User: What stands out at this site on the N-terminal domain of the Thermoprotei transcription regulator TrmB?

Reply: A tyrosine on a helix, flanked by valine and isoleucine, with charged residues and loops nearby. All structures and outcomes here are computed, not measured.

User: Numbering runs sequentially along each chain, without an antibody scheme.

The target is: MILDRVFVKTLYMEVLETFLENPNTVMSISEISRKLNKNVGSVFRIIPELKRRNIVEELQVSPKRYAYRLNLDDPIVVRLYEFYISLRKTVEVPKPR

The starting nanobody is: QVQLQESGGGTVQPGGSLKLSCSAAPEVASSLKSMGWFRQAPGQEREFVAGIYLSVDVTYYADSVKGRFTISRDNAMNAVYLQMNSVKAEDTAVYYCAAARELVPLSKREYYDYWGQGTQVTVSS

A model of the two together, with the target as the first chain:
């Protein structure tokens, strides 16, 4: 959505932006798939890459279920989040009439 | 020179409530982007409790306090609050307010620029 002003729009970028829009929200793969209206299998293949890059943290929410949240304990991810909110403010500033 | 001032500490019964306040001095208040609460029990390391990004009101909590504590702020008063509900004996500690001039990893004490003197919270029957 907003990140495609700077980067090529891919499912990876759409999933990344979903976490940046919901920085304190714990989401399952199914919840992310529903938010994006995308196939669960496609999102399932994206999540491991976000974990590998330390962008999201994996949380065990029950014995057999995992969910994910933006990893704001990582200082690089904090810089990414700061960039995102600055970009969002730039797009969302009302223009004088 | 005091940059952050905590208040509201005291004794509270288990299951009770207490509200802590942290005020930033006017000369630093406009530059702050992150604020948080940490606590330290005797013989323990200072541990993260809750934090907030001031411009976007994004909050973050330690697992041990989720659902019981709420961090909030008051723009007009340059103040941040910690509402402590359903308190437990393990919540007994000195509570410190901390602040940073950048967005920082809220749980990481080494990123904060300013610290208050601390206020004692004691949970006892």
């Amino acid at each position: 959505m907003i990140l495609d002003r700077v980067f090529v729009k891919t499912l990876y970028m759409e999933v990344l932006e979903t976490f940046l829009e919901n920085p304190n929200t714990v989401m399952s793969i199914s919840e992310i798939s529903r938010k994006l209206n995308k196939n669960v299998g496609s999102v399932f293949r994206i999540i491991p890459e976000l974990k590998r890059r330390n962008i999201v943290e994996e949380l065990q929410v029950s014995p057999k279920r995992y969910a994910y949240r933006l990893n704001l304990d990582d200082p690089i991810v904090v810089r990414l989040y700061e960039f995102y909110i600055s970009l969002r403010k730039t797009v969302e500033v009302p223009k004088p009439r | 020179q005091v940059q952050l001032q905590e208040s509201g500490g005291g004794t509270v019964q288990p299951g009770g409530s207490l509200k802590l306040s942290c005020s930033a001095a006017p000369e630093v208040a406009s530059s702050l982007k992150s604020m948080g609460w940490f606590r330290q029990a005797p013989g323990q390391e200072r541990e993260f409790v809750a934090g907030i990004y001031l411009s976007v009101d994004v909050t973050y909590y330690a697992d041990s306090v989720k659902g019981r504590f709420t961090i909030s702020r008051d723009n007009a008063m340059n103040a941040v609050y910690l509402q402590m509900n359903s308190v437990k004996a393990e919540d007994t500690a000195v509570y410190y307010c901390a602040a940073a001039r950048e967005l920082v990893p809220l749980s990481k004490r080494e990123y904060y620029d300013y610290w208050g003197q601390g206020t004692q919270v004691t949970v006892s029957s």

Each variant is compared with the baseline, the best design so far. What do the swaps Glu102Tyr and Ser107Asp in the nanobody's CDR3 do together?

Reply: The variant is expected to be a much weaker binder. Glu102 has no stable contact beforehand, while Ser107 hydrogen-bonds to the target's Asp73. The variant cannot be placed reliably. Two aspartates may repel, but neither swap is isolated here.

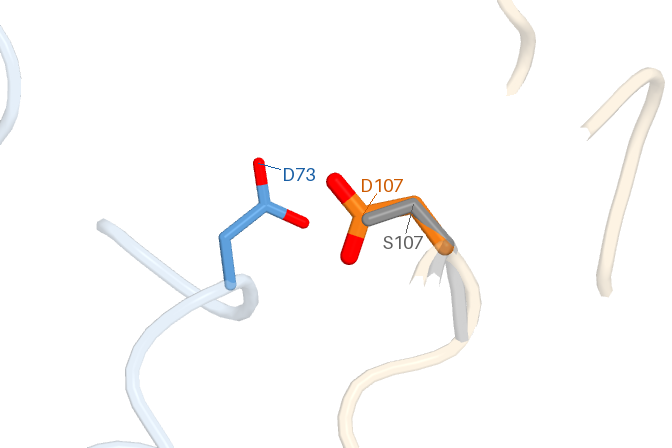
Ser107Asp overlaid on the earlier pose near Asp73, with the old side chain gray, the new one orange and target residues blue. The close-ups each come from a single predicted structure, whose polar contacts are dashed; the discussion ignores those that don't recur across predictions.

User: What about Leu103Pro with Tyr111Val, also in CDR3?

Reply: This pair underperforms badly in silico. In the baseline, Leu103 lies against the target's Glu82 and makes a backbone hydrogen bond to Arg79, while Tyr111 rests on the target's Pro75. No dependable pose emerges. Proline constrains the backbone and valine has less reach, so either could contribute.

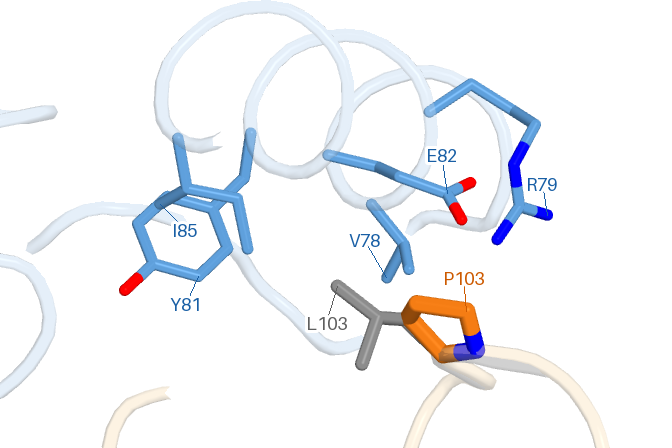
Leu103Pro overlaid on the earlier pose near the target's Arg79 and Glu82.

User: And Tyr53Phe in CDR2 with Leu103Trp?

Reply: The modelled interface improves, and this becomes the baseline. Position 53 shifts from the target's Tyr81 to Val78. Trp103 gives up the backbone bond to Arg79 but spreads over Tyr81, Glu82 and Ile85, and the binder's Glu102 gains a salt bridge with Arg79. Broader coverage of the helix plausibly helps, though the swaps cannot be credited separately.

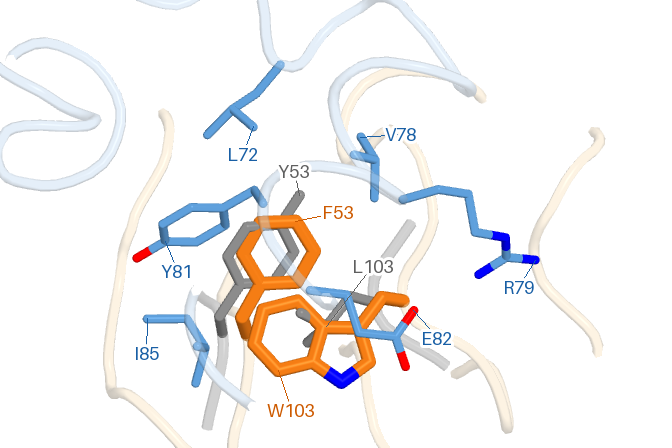
Leu103Trp and Tyr53Phe beside the target's Val78, Tyr81, Glu82 and Ile85.

User: How does Ser107Asp fare alone?

Reply: It is less likely to bind, by the model. Serine's hydrogen bond to the target's Asp73 gives way to an uncertain pose. Replacing a hydroxyl donor with a negative charge probably suits that acidic partner poorly.

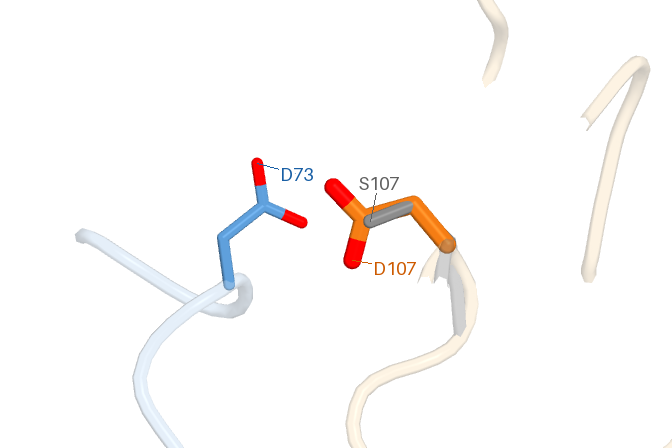
Ser107Asp overlaid on the earlier pose beside the target's Asp73.

User: What does Ser55Ile do in CDR2?

Reply: It underperforms in silico. Both side chains only graze the target's Lys89, so the added bulk gains little. Elsewhere, the binder's Tyr60 loses a hydrogen bond it makes to Asp73 in this baseline, but the cause of the decline is unclear.

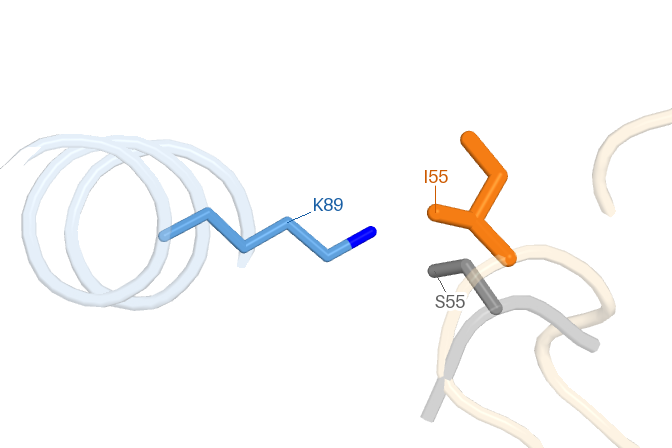
Ser55Ile near the target's Lys89.

User: And Leu106Ile in CDR3?

Reply: The modelled interface deteriorates. Leucine brushes the target's Leu72, and isoleucine brushes Asp73 as well. The binder's Phe53 leaves Val78, while Tyr60 trades Asp73 for Arg69, Leu72 and the backbone of Leu70. Position 106 may matter more for loop shape than for direct contact.

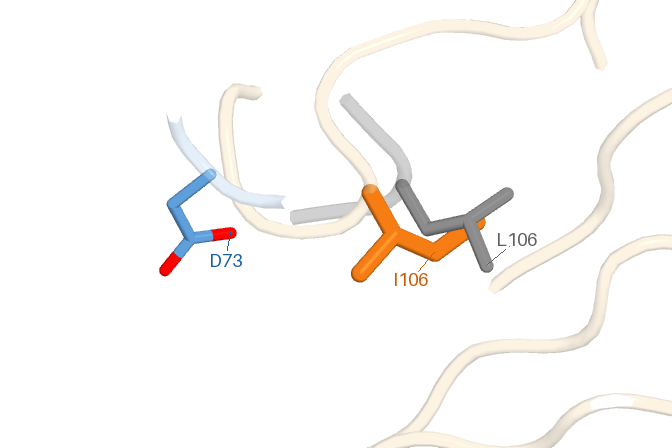
Leu106Ile near the target's Asp73.

User: What happens with its neighbour, Pro105His?

Reply: A much weaker binder is expected. Pro105 nestles against the target's Asp73, Pro75 and Val78, whereas histidine yields no trustworthy pose. The compact proline ring probably both fits this spot and stiffens CDR3.

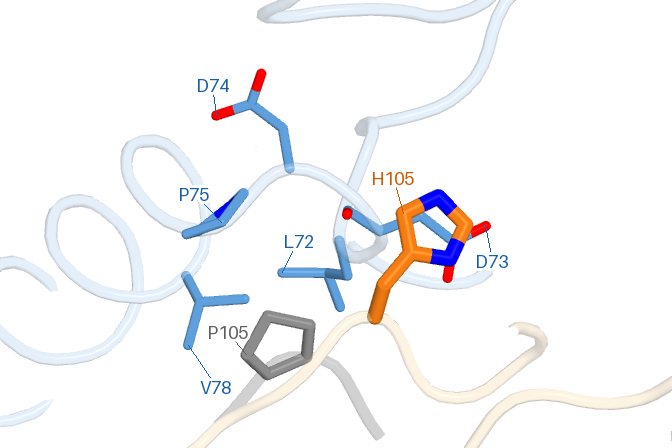
Pro105His beside the target's Asp73, Pro75 and Val78.

User: How about Val58Leu in CDR2?

Reply: It outperforms the baseline in silico and replaces it. Valine contacts the target's Pro23, and the longer leucine also reaches Tyr81, apparently bridging loop and helix with nonpolar surface. The binder's Lys108 settles against Asp73 as Tyr60 loses its bond and packing there.

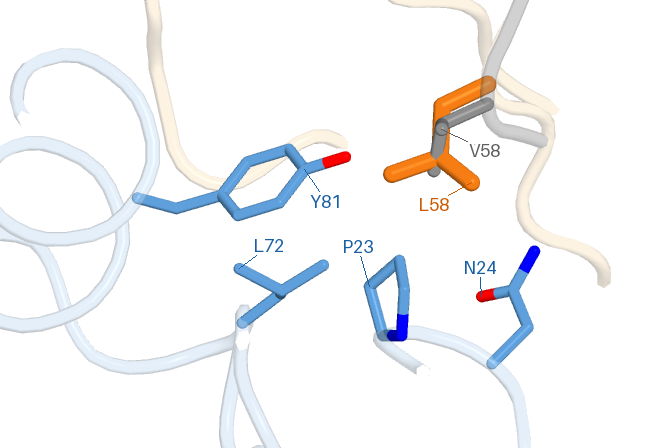
Val58Leu with the target's Pro23 and Tyr81.

User: What does Leu106Asp give?

Reply: By the model, it is far less likely to bind. Leucine only skims the target's Leu72, yet aspartate leaves the pose unresolved. As with isoleucine, the loop may be disturbed, and a negative charge near the target's Asp73 and Asp74 could add repulsion.

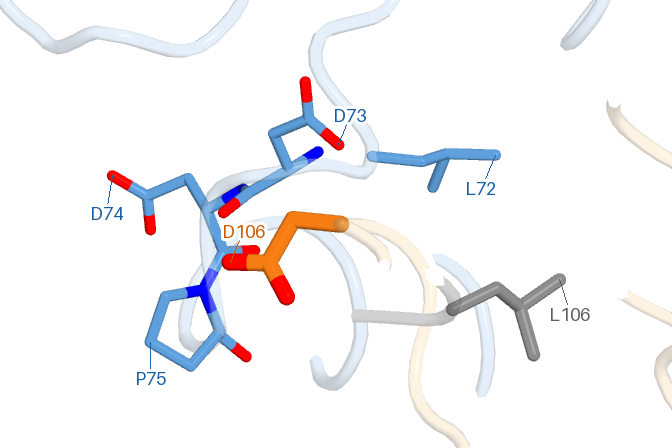
Leu106Asp overlaid on the earlier pose near the target's Leu72, Asp73 and Asp74.

User: And Val56Asp in CDR2?

Reply: This is expected to be a stronger binder and is carried forward. Aspartate keeps valine's contact with the target's Ile85 and adds a hydrogen bond to Tyr81. The binder's Phe53 now also meets Tyr81, and Ser55 bonds to Lys89 through backbone and side chain. A short acceptor seems well matched to the tyrosine hydroxyl.

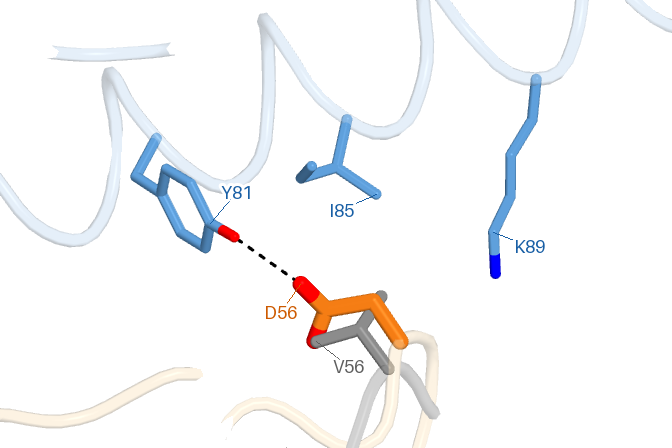
Val56Asp with the target's Tyr81, Ile85 and Lys89.

User: What about Phe53Gln with Ser55Lys?

Reply: The modelled interface deteriorates sharply. The baseline has Phe53 on the target's Val78 and Tyr81 and Ser55 bonded to Lys89, but the variant has no convincing pose. Losing the ring or bringing two lysines together could each be responsible.

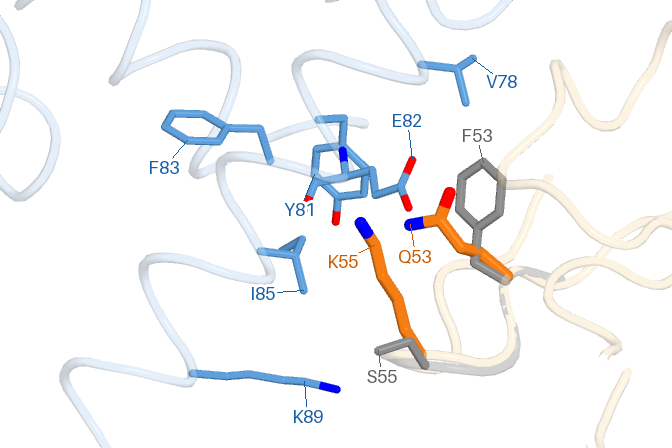
Phe53Gln and Ser55Lys overlaid on the earlier pose near the target's Val78, Tyr81 and Lys89.

User: And Phe53Met by itself?

Reply: It underperforms by a wide margin in silico. Phenylalanine's packing against the target's Val78 and Tyr81 is replaced by an unreliable pose. Methionine is also hydrophobic, which suggests that the flat, rigid ring matters.

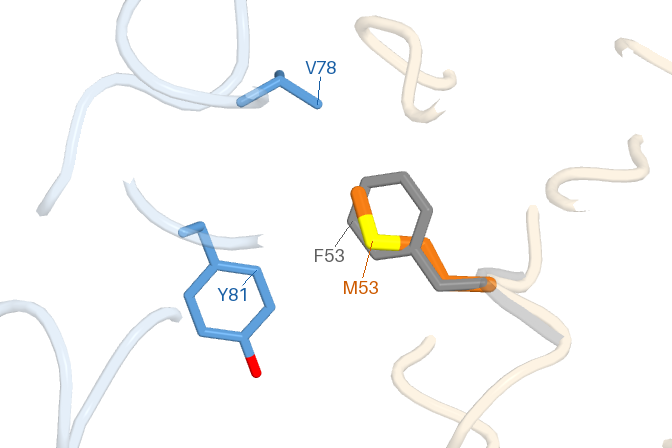
Phe53Met overlaid on the earlier pose beside the target's Val78 and Tyr81.

User: What comes of Tyr60Gln in CDR2?

Reply: The model makes it more likely to bind, so it is the new baseline. Tyr60 by now has only glancing contact with the target's Asn24, Arg69 and Asp73, and glutamine is similarly loose against Asn24 and Leu72. These contacts do not explain the gain.

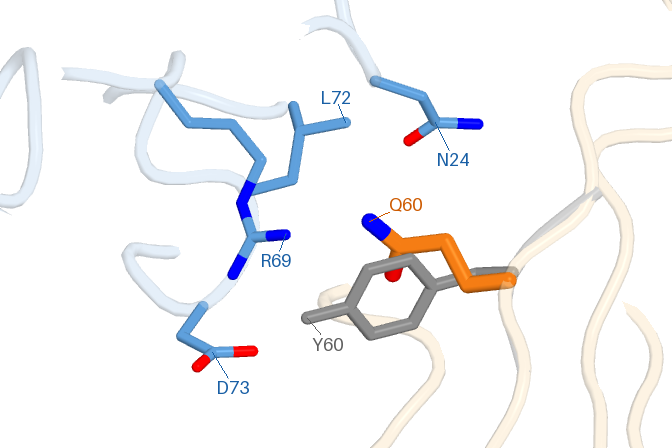
Tyr60Gln near the target's Asn24, Arg69, Leu72 and Asp73.

User: How does Tyr111Ile compare?

Reply: It is expected to be a weaker binder. Tyrosine rests on the target's Pro75, while isoleucine holds no lasting contact. Aromatic rings stack well on proline, and the shorter side chain probably cannot reach.

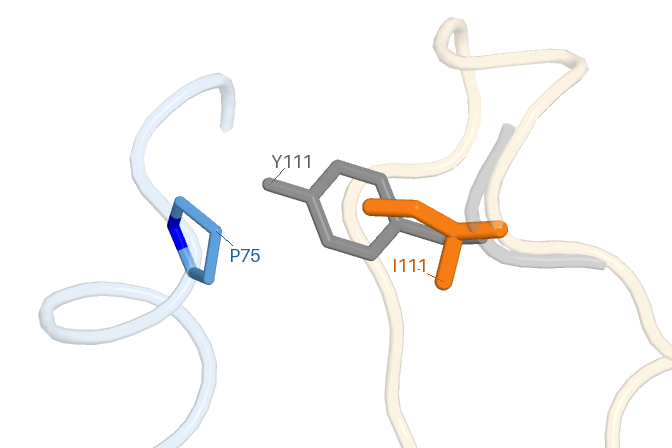
Tyr111Ile near the target's Pro75.

User: And Trp103Val?

Reply: In silico, it underperforms severely. Tryptophan covers the target's Tyr81, Glu82 and Ile85, whereas valine meets Val78 and Glu82. On the binder, Phe53 loses Val78, Asp56 loses Ile85, and Ser55 loses its side-chain bond to Lys89, although Lys33 gains a salt bridge with Glu82. The large ring seems to support CDR2's fit too.

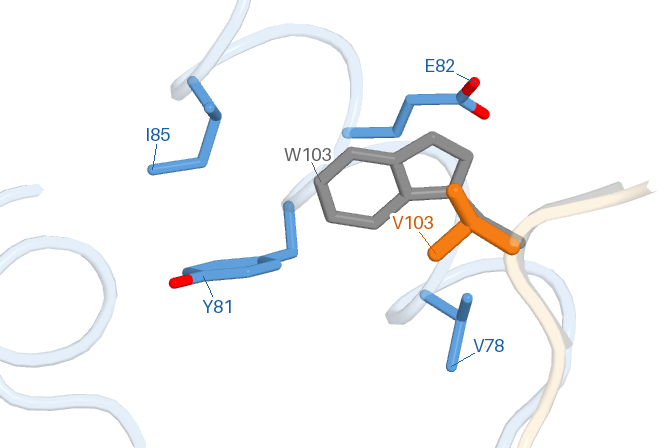
Trp103Val with the target's Val78, Tyr81, Glu82 and Ile85.

User: What does Ser55Tyr change?

Reply: It performs about the same in silico, so the baseline stays. Serine's hydrogen bonds to the target's Lys89 are exchanged for packing against Ile85 and Lys89. The ring appears to make up for the lost bonds.

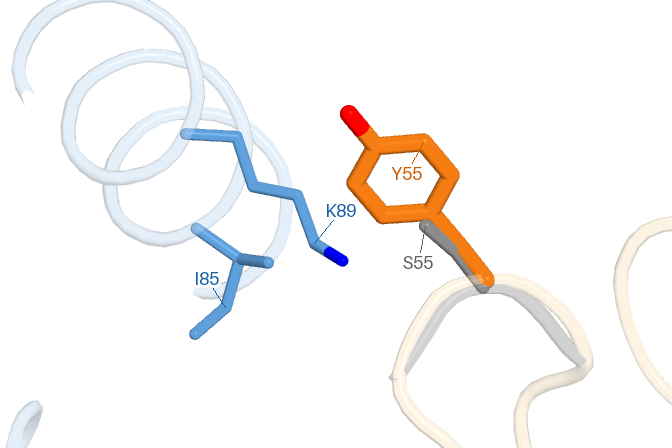
Ser55Tyr beside the target's Ile85 and Lys89.

User: And Ser55Arg?

Reply: That variant is much less likely to bind, by the model. Where serine bonds to the target's Lys89, arginine produces no credible pose. Since neutral tyrosine is tolerated, charge repulsion is a likelier cause than size.

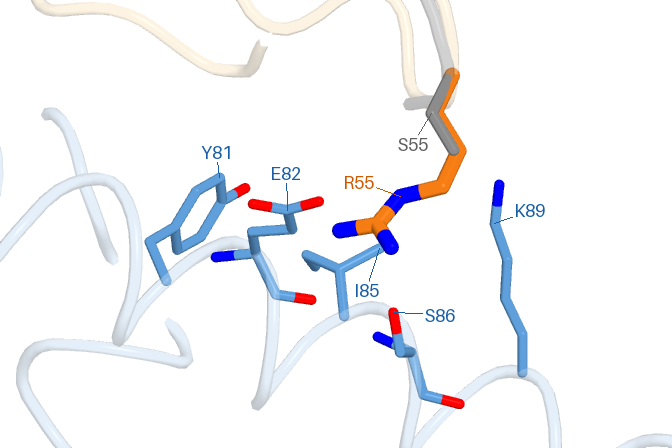
Ser55Arg overlaid on the earlier pose near the target's Ile85 and Lys89.

User: What about Asp56Tyr?

Reply: The modelled interface deteriorates. Tyrosine keeps contact with the target's Ile85, packs against Tyr81 and bonds to Arg88. However, aspartate's hydrogen bond to Tyr81 disappears, as does the side-chain bond from the binder's Ser55 to Lys89. That polar network seems worth more than the new contacts.

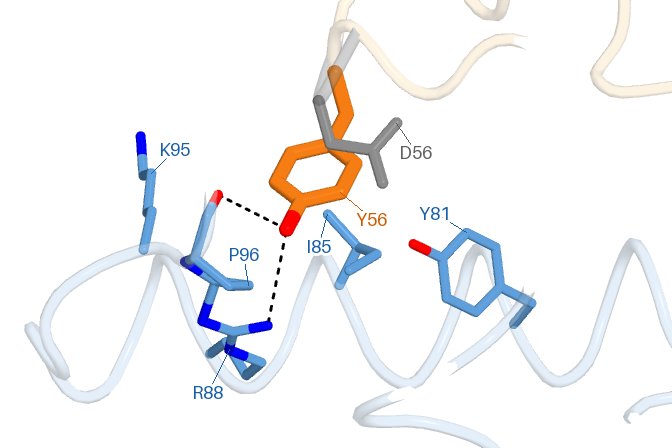
Asp56Tyr with the target's Tyr81, Ile85 and Arg88.

User: And Leu58Glu?

Reply: It is expected to be a far weaker binder. Leucine sits against the target's Pro23, Asn24 and Tyr81, and glutamate leaves the placement in doubt. Burying a charge in this largely nonpolar spot is probably costly.

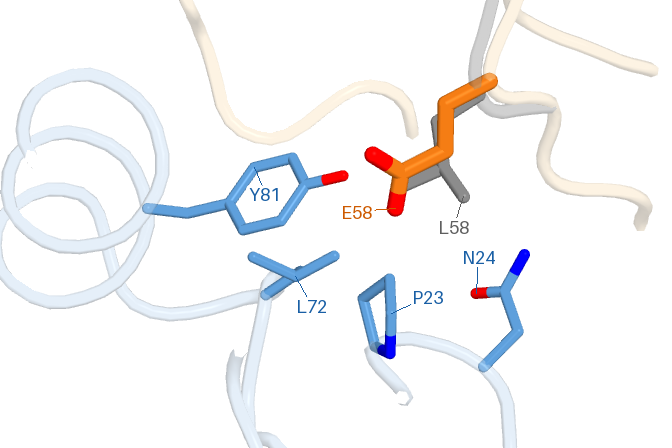
Leu58Glu overlaid on the earlier pose near the target's Pro23, Asn24 and Tyr81.

User: Which design comes out best overall?

Reply: The one carrying Tyr53Phe, Val56Asp, Val58Leu, Tyr60Gln and Leu103Trp. It far outperforms the start in silico and has a confidently predicted interface, though whether it really binds is unknown.

Its sequence is: QVQLQESGGGTVQPGGSLKLSCSAAPEVASSLKSMGWFRQAPGQEREFVAGIFLSDDLTQYADSVKGRFTISRDNAMNAVYLQMNSVKAEDTAVYYCAAAREWVPLSKREYYDYWGQGTQVTVSS

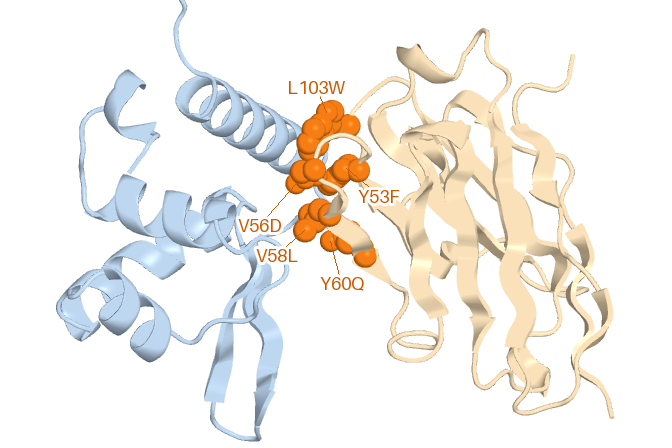
The final complex, with the target pale blue, the binder pale orange and side chains that differ from the start as orange spheres.

User: What does this target want from a binder?

Reply: The predictions favor surrounding the target's Tyr81 and its helix neighbours Val78 and Ile85. The binder does this with aromatic rings at Phe53 and Trp103, a nonpolar Leu58 reaching across to Pro23, and a short hydrogen-bond acceptor at Asp56.

Around the target's Asp73 and Pro75, they favor the binder's compact Pro105, hydrogen-bonding Ser107 and aromatic Tyr111, with Leu106 retained. Binder position 55 takes serine or tyrosine beside the target's Lys89, and position 60 does better with glutamine than tyrosine. The binder's Thr59 backbone bond to Asn24 and Glu102 salt bridge to Arg79 add support.

They disfavor negative charge at binder positions 58, 106 and 107, positive charge at 55, and replacing the rings at 53, 103, 105 or 111.